The target is a peptidase C39-like domain-containing protein from Hyphomicrobiales.

Target sequence: MKVEFQGGLDGLCGMYALVNAFMLFGHTDGEKVLREACRALSQSRWPEVLTEGTTFGDMQRMAKRCKEKLHTKNMEIRYPFKKNVPGTNKQYWERFDEIFSDEDAVCAIIGIWEPAAHWIIAVHYDGHMLFVDSTAGRPVSRKRRSSLYAGKRKARPTQWLIDPQELIVFYQV

Starting nanobody, numbered sequentially: QVQLVESGGGLVQVGGSLRLSCVVSGSNFSRYFVGWYRQAPGKRREMVADISPIGGTYYAGSVKGRFTISRDNAKKTSYLQMNNVKPEDTGVYYCRLTGRSSYWGQGTQVTVSS

Computed backbone of the complex, before any changes:
């Protein structure tokens, strides 16, 4: 049975995105990954997580714990925009492309502000990056870059607004 | 080097079922989309179904509800379950891996007889 929450696409979407990233690094038991992610968060966080989803800080704590407790030695996790946030949509995508020009950059998790707080995963597809929204219990949505906006202006109704700081990149080591 | 080997093709009666397999070697299979395509004589190769690295599926309208794609990352294998087959399903079926690069198998023939 899968849990859905009001106020967002899925209160657990960040955890599912993280599970999917770890599965790309050789894990075969998604429930085991999910349990470790849950253990990374203090009891006091759970009411907000279940009702509003995980914060960028939550995601960082979960990713760190999962890598350590699941002994994922072939993975390195980086937060390229945590300190140096791109100022424009153009700058965001230029730096994103530079990151994924590295053969060792496997996938990324991206934070969404609008239309609702959400997390999606970017994976390689035919020379491009494809943005996959795999919310449990819903058809898989695949978004191209043109549907996403990382600038300071409001996103158009057909676009999702990226929080440009919220980029988690998973590298093969 | 990446190799894809399709199997399970053959002769099947209208309304019958057939299961195709695509076994992959030489890649990090779990990171790829797996697609099944088919080509009838004199026609363009068309996508039938695909499955993302994280399990989400997509089907062409002509096969939706009749075909099911799946993957087993531990065995580096994708399956295409073809149910209630029709004469128009006849053709050569190819699997394709799509990620940073794309790779094709050599194909397996499916013939639907009346």
């Amino acid at each position: 049975m899968k849990v859905e929450f009001q106020g967002g696409l899925d209160g657990l979407c960040g955890m599912y995105a993280l599970v999917n990233a770890f599965m790309l690094f050789g894990h075969t038991d998604g429930e085991k990954v999910l349990r470790e992610a849950c253990r990374a968060l203090s009891q006091s966080r759970w009411p907000e997580v279940l009702t509003e989803g995980t914060t960028f800080g939550d995601m960082q704590r979960m990713a760190k714990r999962c890598k350590e407790k699941l002994h994922t030695k072939n993975m390195e996790i980086r937060y390229p925009f945590k300190k140096n946030v791109p100022g424009t949509n153009k700058q965001y995508w230029e730096r994103f492309d530079e990151i994924f020009s590295d053969e060792d950059a496997v996938c990324a998790i991206i934070g969404i502000w609008e239309p609702a707080a959400h997390w999606i995963i970017a994976v390689h597809y035919d020379g491009h990056m494809l943005f996959v929204d795999s919310t449990a219990g819903r058809p898989v949505s695949r978004k191209r870059r043109s549907s996403l906006y990382a600038g300071k202006r409001k996103a158009r109704p057909t676009q999702w607004l990226i929080d440009p700081q919220e980029l988690i990149v998973f590298y093969q080591v | 080097q990446v190799q894809l080997v399709e199997s399970g093709g053959g002769l099947v009666q209208v309304g019958g079922s057939l299961r195709l397999s695509c076994v992959v070697s030489g890649s990090n299979f779990s990171r790829y989309f797996v697609g099944w395509y088919r080509q009838a004589p004199g026609k363009r190769r068309e996508m039938v179904a695909d499955i993302s690295p994280i399990g989400g599926t997509y089907y062409a309208g002509s096969v939706k509800g009749r075909f099911t794609i799946s993957r087993d990352n531990a065995k580096k294998t994708s399956y295409l379950q073809m149910n209630n087959v029709k004469p128009e399903d006849t053709g050569v079926y190819y699997c394709r891996l799509t990620g940073r690069s794309s790779y094709w198998g050599q194909g397996t023939q499916v013939t639907v007889s009346s």

All structures and binding effects here are computed rather than measured, and may be mistaken.

## Design 1: p.Ser30Pro

The binder's Ser30, in CDR1, only grazes target Met23 and Leu24. Were the binder to take on p.Ser30Pro, the predicted result would be an improvement in binding. Proline makes equally little contact, although binder Pro53 now rests against target Val123. The rigid ring may steady the loop, and this design becomes the reference.

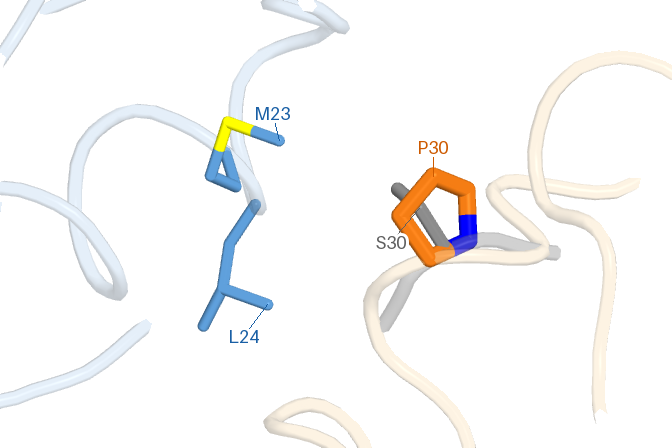
The p.Ser30Pro site beside target Met23 and Leu24, with the old side chain gray, the new orange and target residues blue. Only one of the repeated predictions is pictured each time, with dashes for its possible hydrogen bonds; the description keeps to bonds found in a majority of the models.

## Design 2: p.Arg31Val and p.Thr98Lys

Binder Arg31 lies against target Leu24 and Val106, hydrogen-bonding to Gln172 and the Leu24 backbone. In CDR3, Thr98 meets target Tyr125 and Asp126. If we introduce p.Arg31Val and p.Thr98Lys, we expect looser binding. Lys98 keeps its neighbours and adds a hydrogen bond to Tyr125, whereas Val31 hardly reaches the target. Losing arginine's reach and hydrogen bonds may be responsible, but the effects cannot be separated. Neither edit is kept.

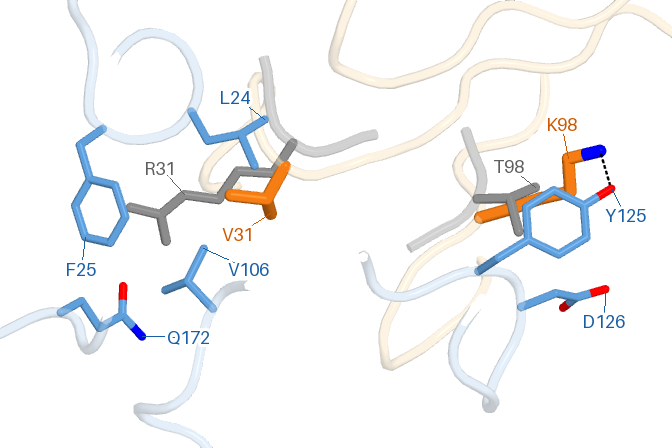
The p.Arg31Val and p.Thr98Lys sites with target Leu24, Val106, Tyr125, Asp126 and Gln172.

## Design 3: p.Gly99Lys

Binder Gly99 forms a backbone-to-backbone hydrogen bond with target Asp126. On this prediction, p.Gly99Lys would make binding much weaker. The variant has no reliably modelled placement, perhaps because a long side chain cannot fit where the chains approach so closely. The reference stands.

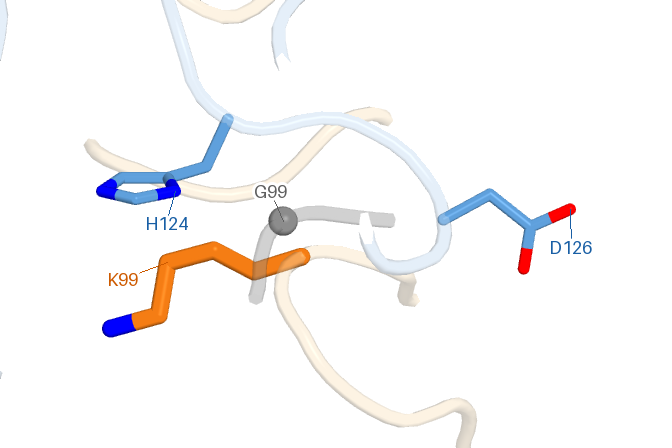
The p.Gly99Lys site near target His124 and Asp126.

## Design 4: p.Gly99Ala

The same glycine, bonded to target Asp126, now receives a methyl group. The p.Gly99Ala variant is predicted to bind about as tightly as the reference. Ala99 preserves that bond, adds another to the target's Gly127 backbone and touches His124. A small side chain apparently fits without net benefit, so glycine stays.

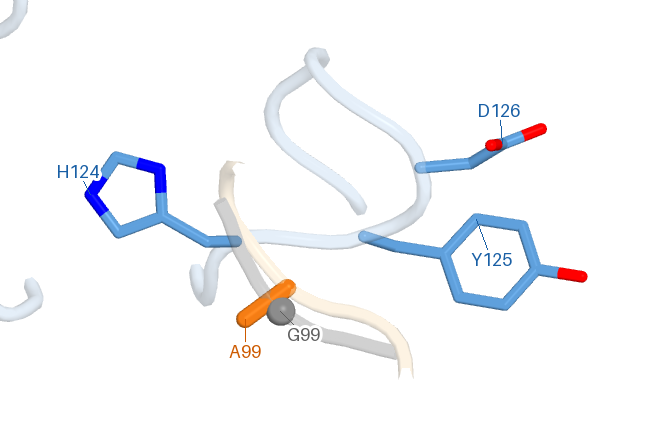
The p.Gly99Ala site with target His124, Tyr125 and Asp126.

## Design 5: p.Arg96His

Binder Arg96, in CDR3, forms a salt bridge with target Asp126. With p.Arg96His, the computed result would be essentially no change in binding. Histidine makes no persistent contact, but binder Thr98 and Gly99 gain hydrogen bonds to the target backbone at Asp126 and Gly127, respectively. These may compensate, or the bridge may contribute little. The edit is not retained.

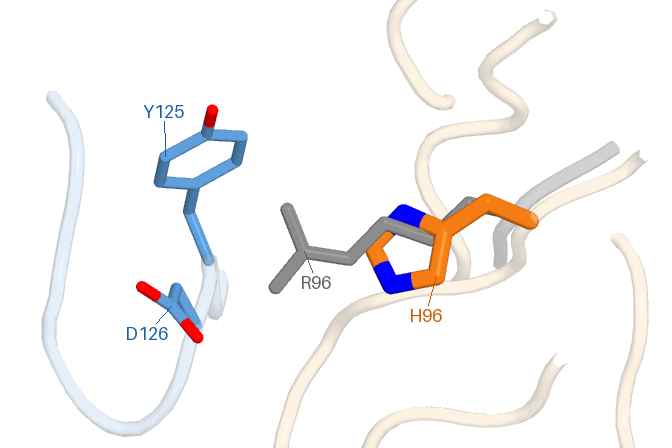
The p.Arg96His site near target Tyr125 and Asp126.

## Design 6: p.Gly56Leu

In CDR2, the backbone of binder Gly56 hydrogen-bonds to target Arg142. If we introduce p.Gly56Leu, the model shows far looser binding. Leucine contacts target Val132, Ser134 and Val140, but the hydrogen bond disappears. Its bulk may distort a turn that needs glycine's conformational freedom, and the edit is discarded.

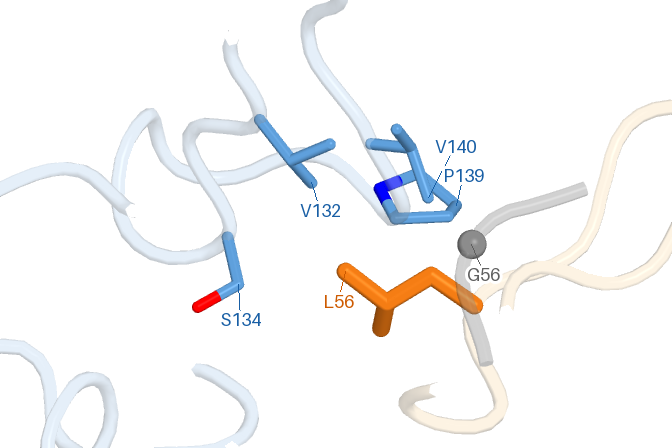
The p.Gly56Leu site with target Val132, Ser134 and Val140.

## Design 7: p.Arg31Asn and p.Asp50Thr

Binder Arg31 engages target Leu24, Val106 and Gln172, while Asp50 in CDR2 forms a salt bridge with target Arg142. Together, p.Arg31Asn and p.Asp50Thr are predicted to weaken binding greatly. No dependable arrangement of the complex emerges. Asparagine lacks arginine's length and threonine lacks aspartate's charge, so either or both could be responsible. The reference is unchanged.

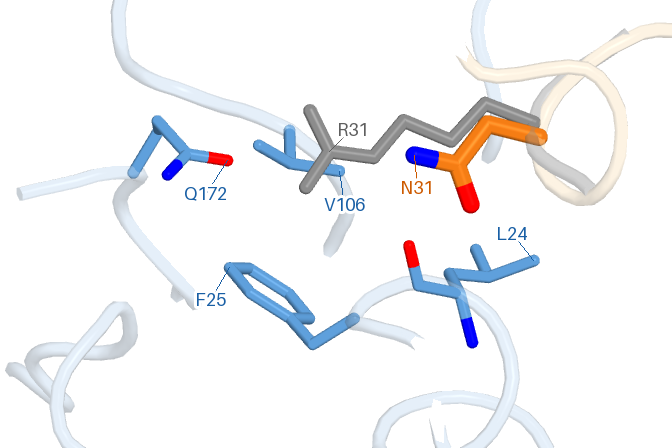
The p.Arg31Asn site, with the variant superimposed on the earlier design's pose, near target Leu24, Val106 and Gln172.

## Design 8: p.Tyr58Glu and p.Thr98Asn

Binder Tyr58 only brushes target Arg142, and Thr98 rests on target Tyr125 and Asp126. The variant carrying p.Tyr58Glu and p.Thr98Asn binds more tightly than the reference in the prediction. Glu58 lies against Arg142 and forms a salt bridge with it. Asn98 keeps threonine's contacts and hydrogen-bonds to the Asp126 backbone. Binder Gly99 also bonds to target Gly127, while binder Ser102 loses its bond to Asp126. Both charge pairing and backbone recognition plausibly help, and the pair enters the reference.

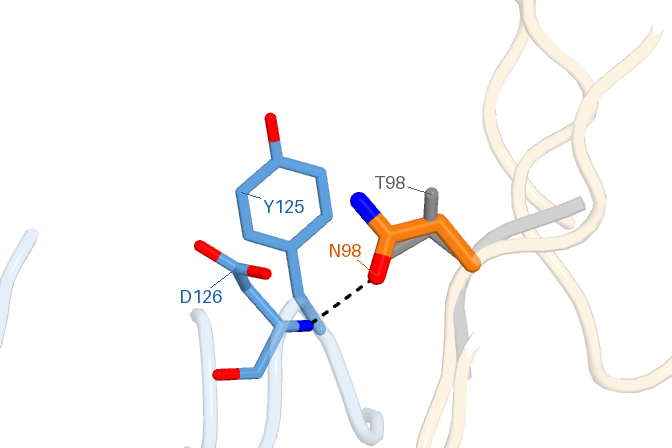
The p.Thr98Asn site with target Tyr125 and Asp126.

## Design 9: p.Ile54Ala

Binder Ile54, in CDR2, sits against target Asn20 and Val132. Were the binder to take on p.Ile54Ala, we would expect a large loss of binding. Alanine still touches Asn20 but no longer reaches Val132, suggesting that this spot needs a substantial nonpolar side chain. Isoleucine remains.

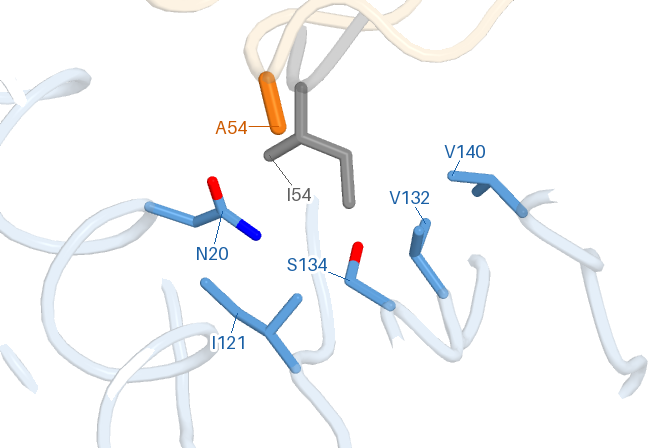
The p.Ile54Ala site with target Asn20, Ile121 and Val132.

## Design 10: p.Asp50Glu

Binder Asp50 pairs with the positive charge of target Arg142. If we introduce p.Asp50Glu, predicted binding holds roughly steady. The longer acid keeps the salt bridge and also touches and hydrogen-bonds to target Tyr125. Charge seems to matter more than length here, and the reference keeps aspartate.

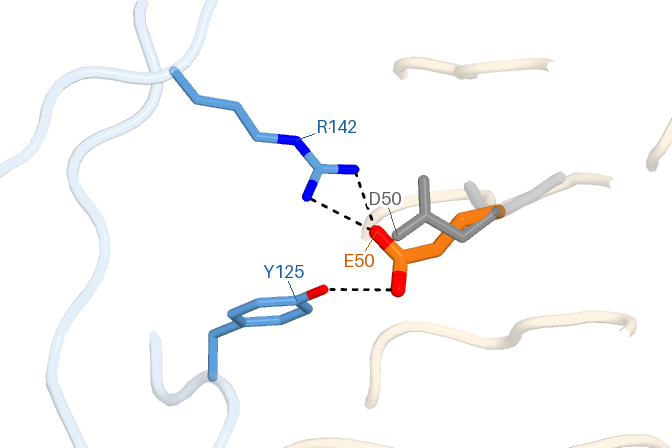
The p.Asp50Glu site with target Tyr125 and Arg142.

## Design 11: p.Ile54Glu and p.Gly99Leu

Binder Ile54 contacts target Asn20 and Val132, and Gly99 bonds to the target backbone at Asp126 and Gly127. On this prediction, p.Ile54Glu with p.Gly99Leu would make binding far weaker. The model cannot place the variant with confidence. A charge beside Val132 and bulk at binder position 99 are both plausible causes, consistent with the earlier single edits. Both are dropped.

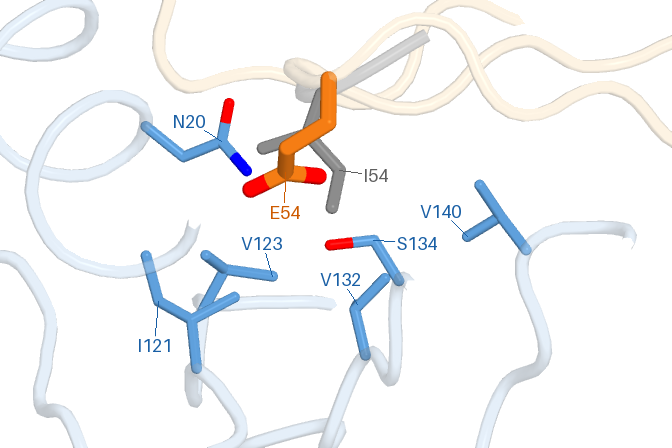
The p.Ile54Glu site, with the variant overlaid on the earlier design's pose, among target Asn20, Val123 and Val132.

## Design 12: p.Arg100Asn

Binder Arg100, in CDR3, lies along target Glu103 and His124, hydrogen-bonding to His124 and the target backbone at Phe100 and Asp102. The p.Arg100Asn variant is modelled to bind less tightly than the reference. Only the packing against His124 survives, probably because asparagine is too short to reach the backbone carbonyls. Arginine is retained.

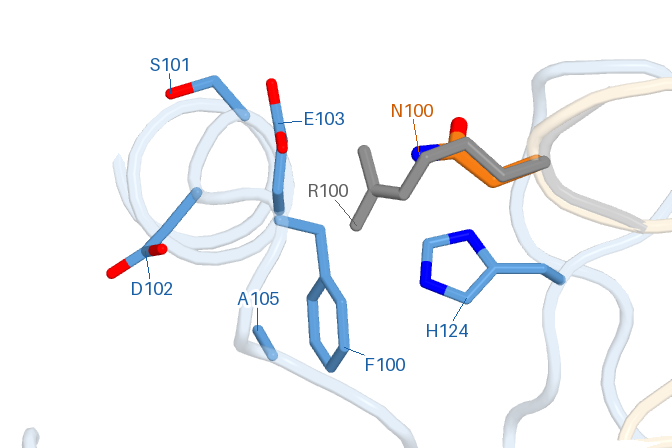
The p.Arg100Asn site with target Phe100, Asp102, Glu103 and His124.

## Design 13: p.Phe33Val

Binder Phe33, in CDR1, nestles among target Val123, Tyr125, Leu130 and Arg142. With p.Phe33Val, the predicted result would be a severe loss of binding. Valine reaches only Tyr125. Although nonpolar, it seems too small to cover this largely hydrophobic patch, and the edit is rejected.

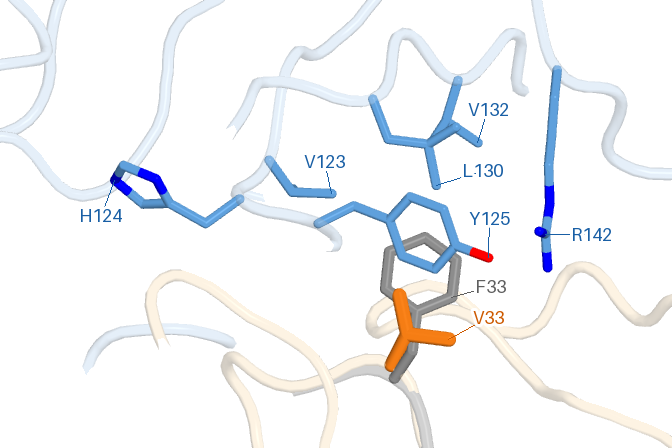
The p.Phe33Val site among target Val123, Tyr125, Leu130 and Arg142.

## Design 14: p.Thr57Ala

Binder Thr57, in CDR2, makes only marginal contact with target Arg142. If we introduce p.Thr57Ala, the computed outcome is tighter binding. Alanine's contact is just as marginal, so the contacts do not explain the gain. This design becomes the reference.

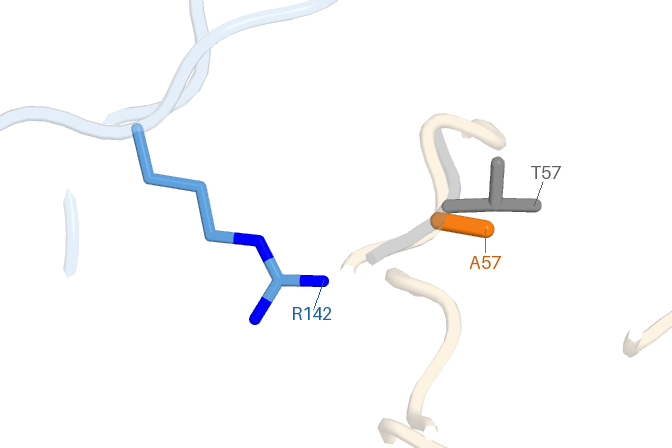
The p.Thr57Ala site beside target Arg142.

## Design 15: p.Asn98Ser and p.Arg100Ser

Binder Asn98 engages target Tyr125 and Asp126, while Arg100 contacts target Glu103 and His124 and the backbone at Phe100, Asp102 and Ala105. Together, p.Asn98Ser and p.Arg100Ser would make predicted binding weaker. The serines lose their predecessors' hydrogen bonds, touching only Tyr125 and His124, respectively, although binder Ser102 regains its bond to Asp126. Shortening Arg100 could suffice, as in design 12, so the share due to position 98 is unknown. Neither edit is kept.

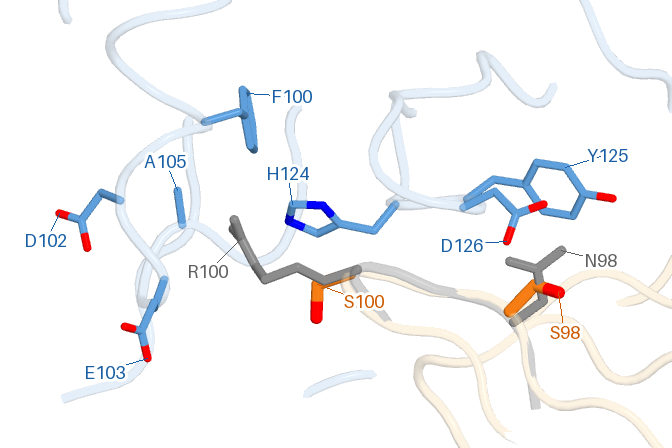
The p.Asn98Ser and p.Arg100Ser sites with target Asp102, Glu103, His124, Tyr125 and Asp126.

## What the predictions favor

Design 14 is the best overall. It carries p.Ser30Pro, p.Thr57Ala, p.Tyr58Glu and p.Thr98Asn, has a confidently modelled interface and is predicted to bind far better than the starting nanobody.

Final sequence: QVQLVESGGGLVQVGGSLRLSCVVSGSNFPRYFVGWYRQAPGKRREMVADISPIGGAEYAGSVKGRFTISRDNAKKTSYLQMNNVKPEDTGVYYCRLNGRSSYWGQGTQVTVSS

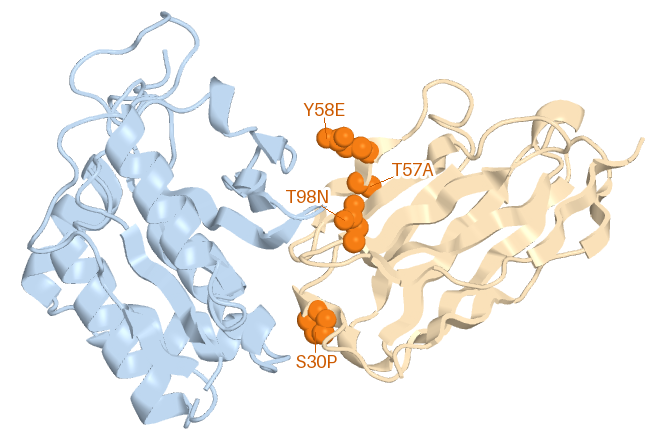
The final complex, with the target pale blue, the binder pale orange and side chains that differ from the start as orange spheres.

The predictions favor a binder that covers the target's nonpolar strand surface with large side chains: Phe33 over target Val123, Tyr125 and Leu130, and Ile54 against target Val132. Target Arg142 suits acidic partners, with aspartate or glutamate at binder position 50 and glutamate at 58, the latter tested only alongside Asn98, which bonds to the target's Asp126 backbone. Binder Arg100 supplies long-reaching hydrogen bonds, as does Arg31, though it is never edited alone. The salt bridge from binder Arg96 appears dispensable, and the peripheral Pro30 and Ala57 help without new contacts of their own.

Predicted binding suffers when binder Phe33, Ile54 or Arg100 is shortened, or when bulk is added where the backbone meets the target. Position 56 is best left as glycine, and position 99 as glycine or alanine.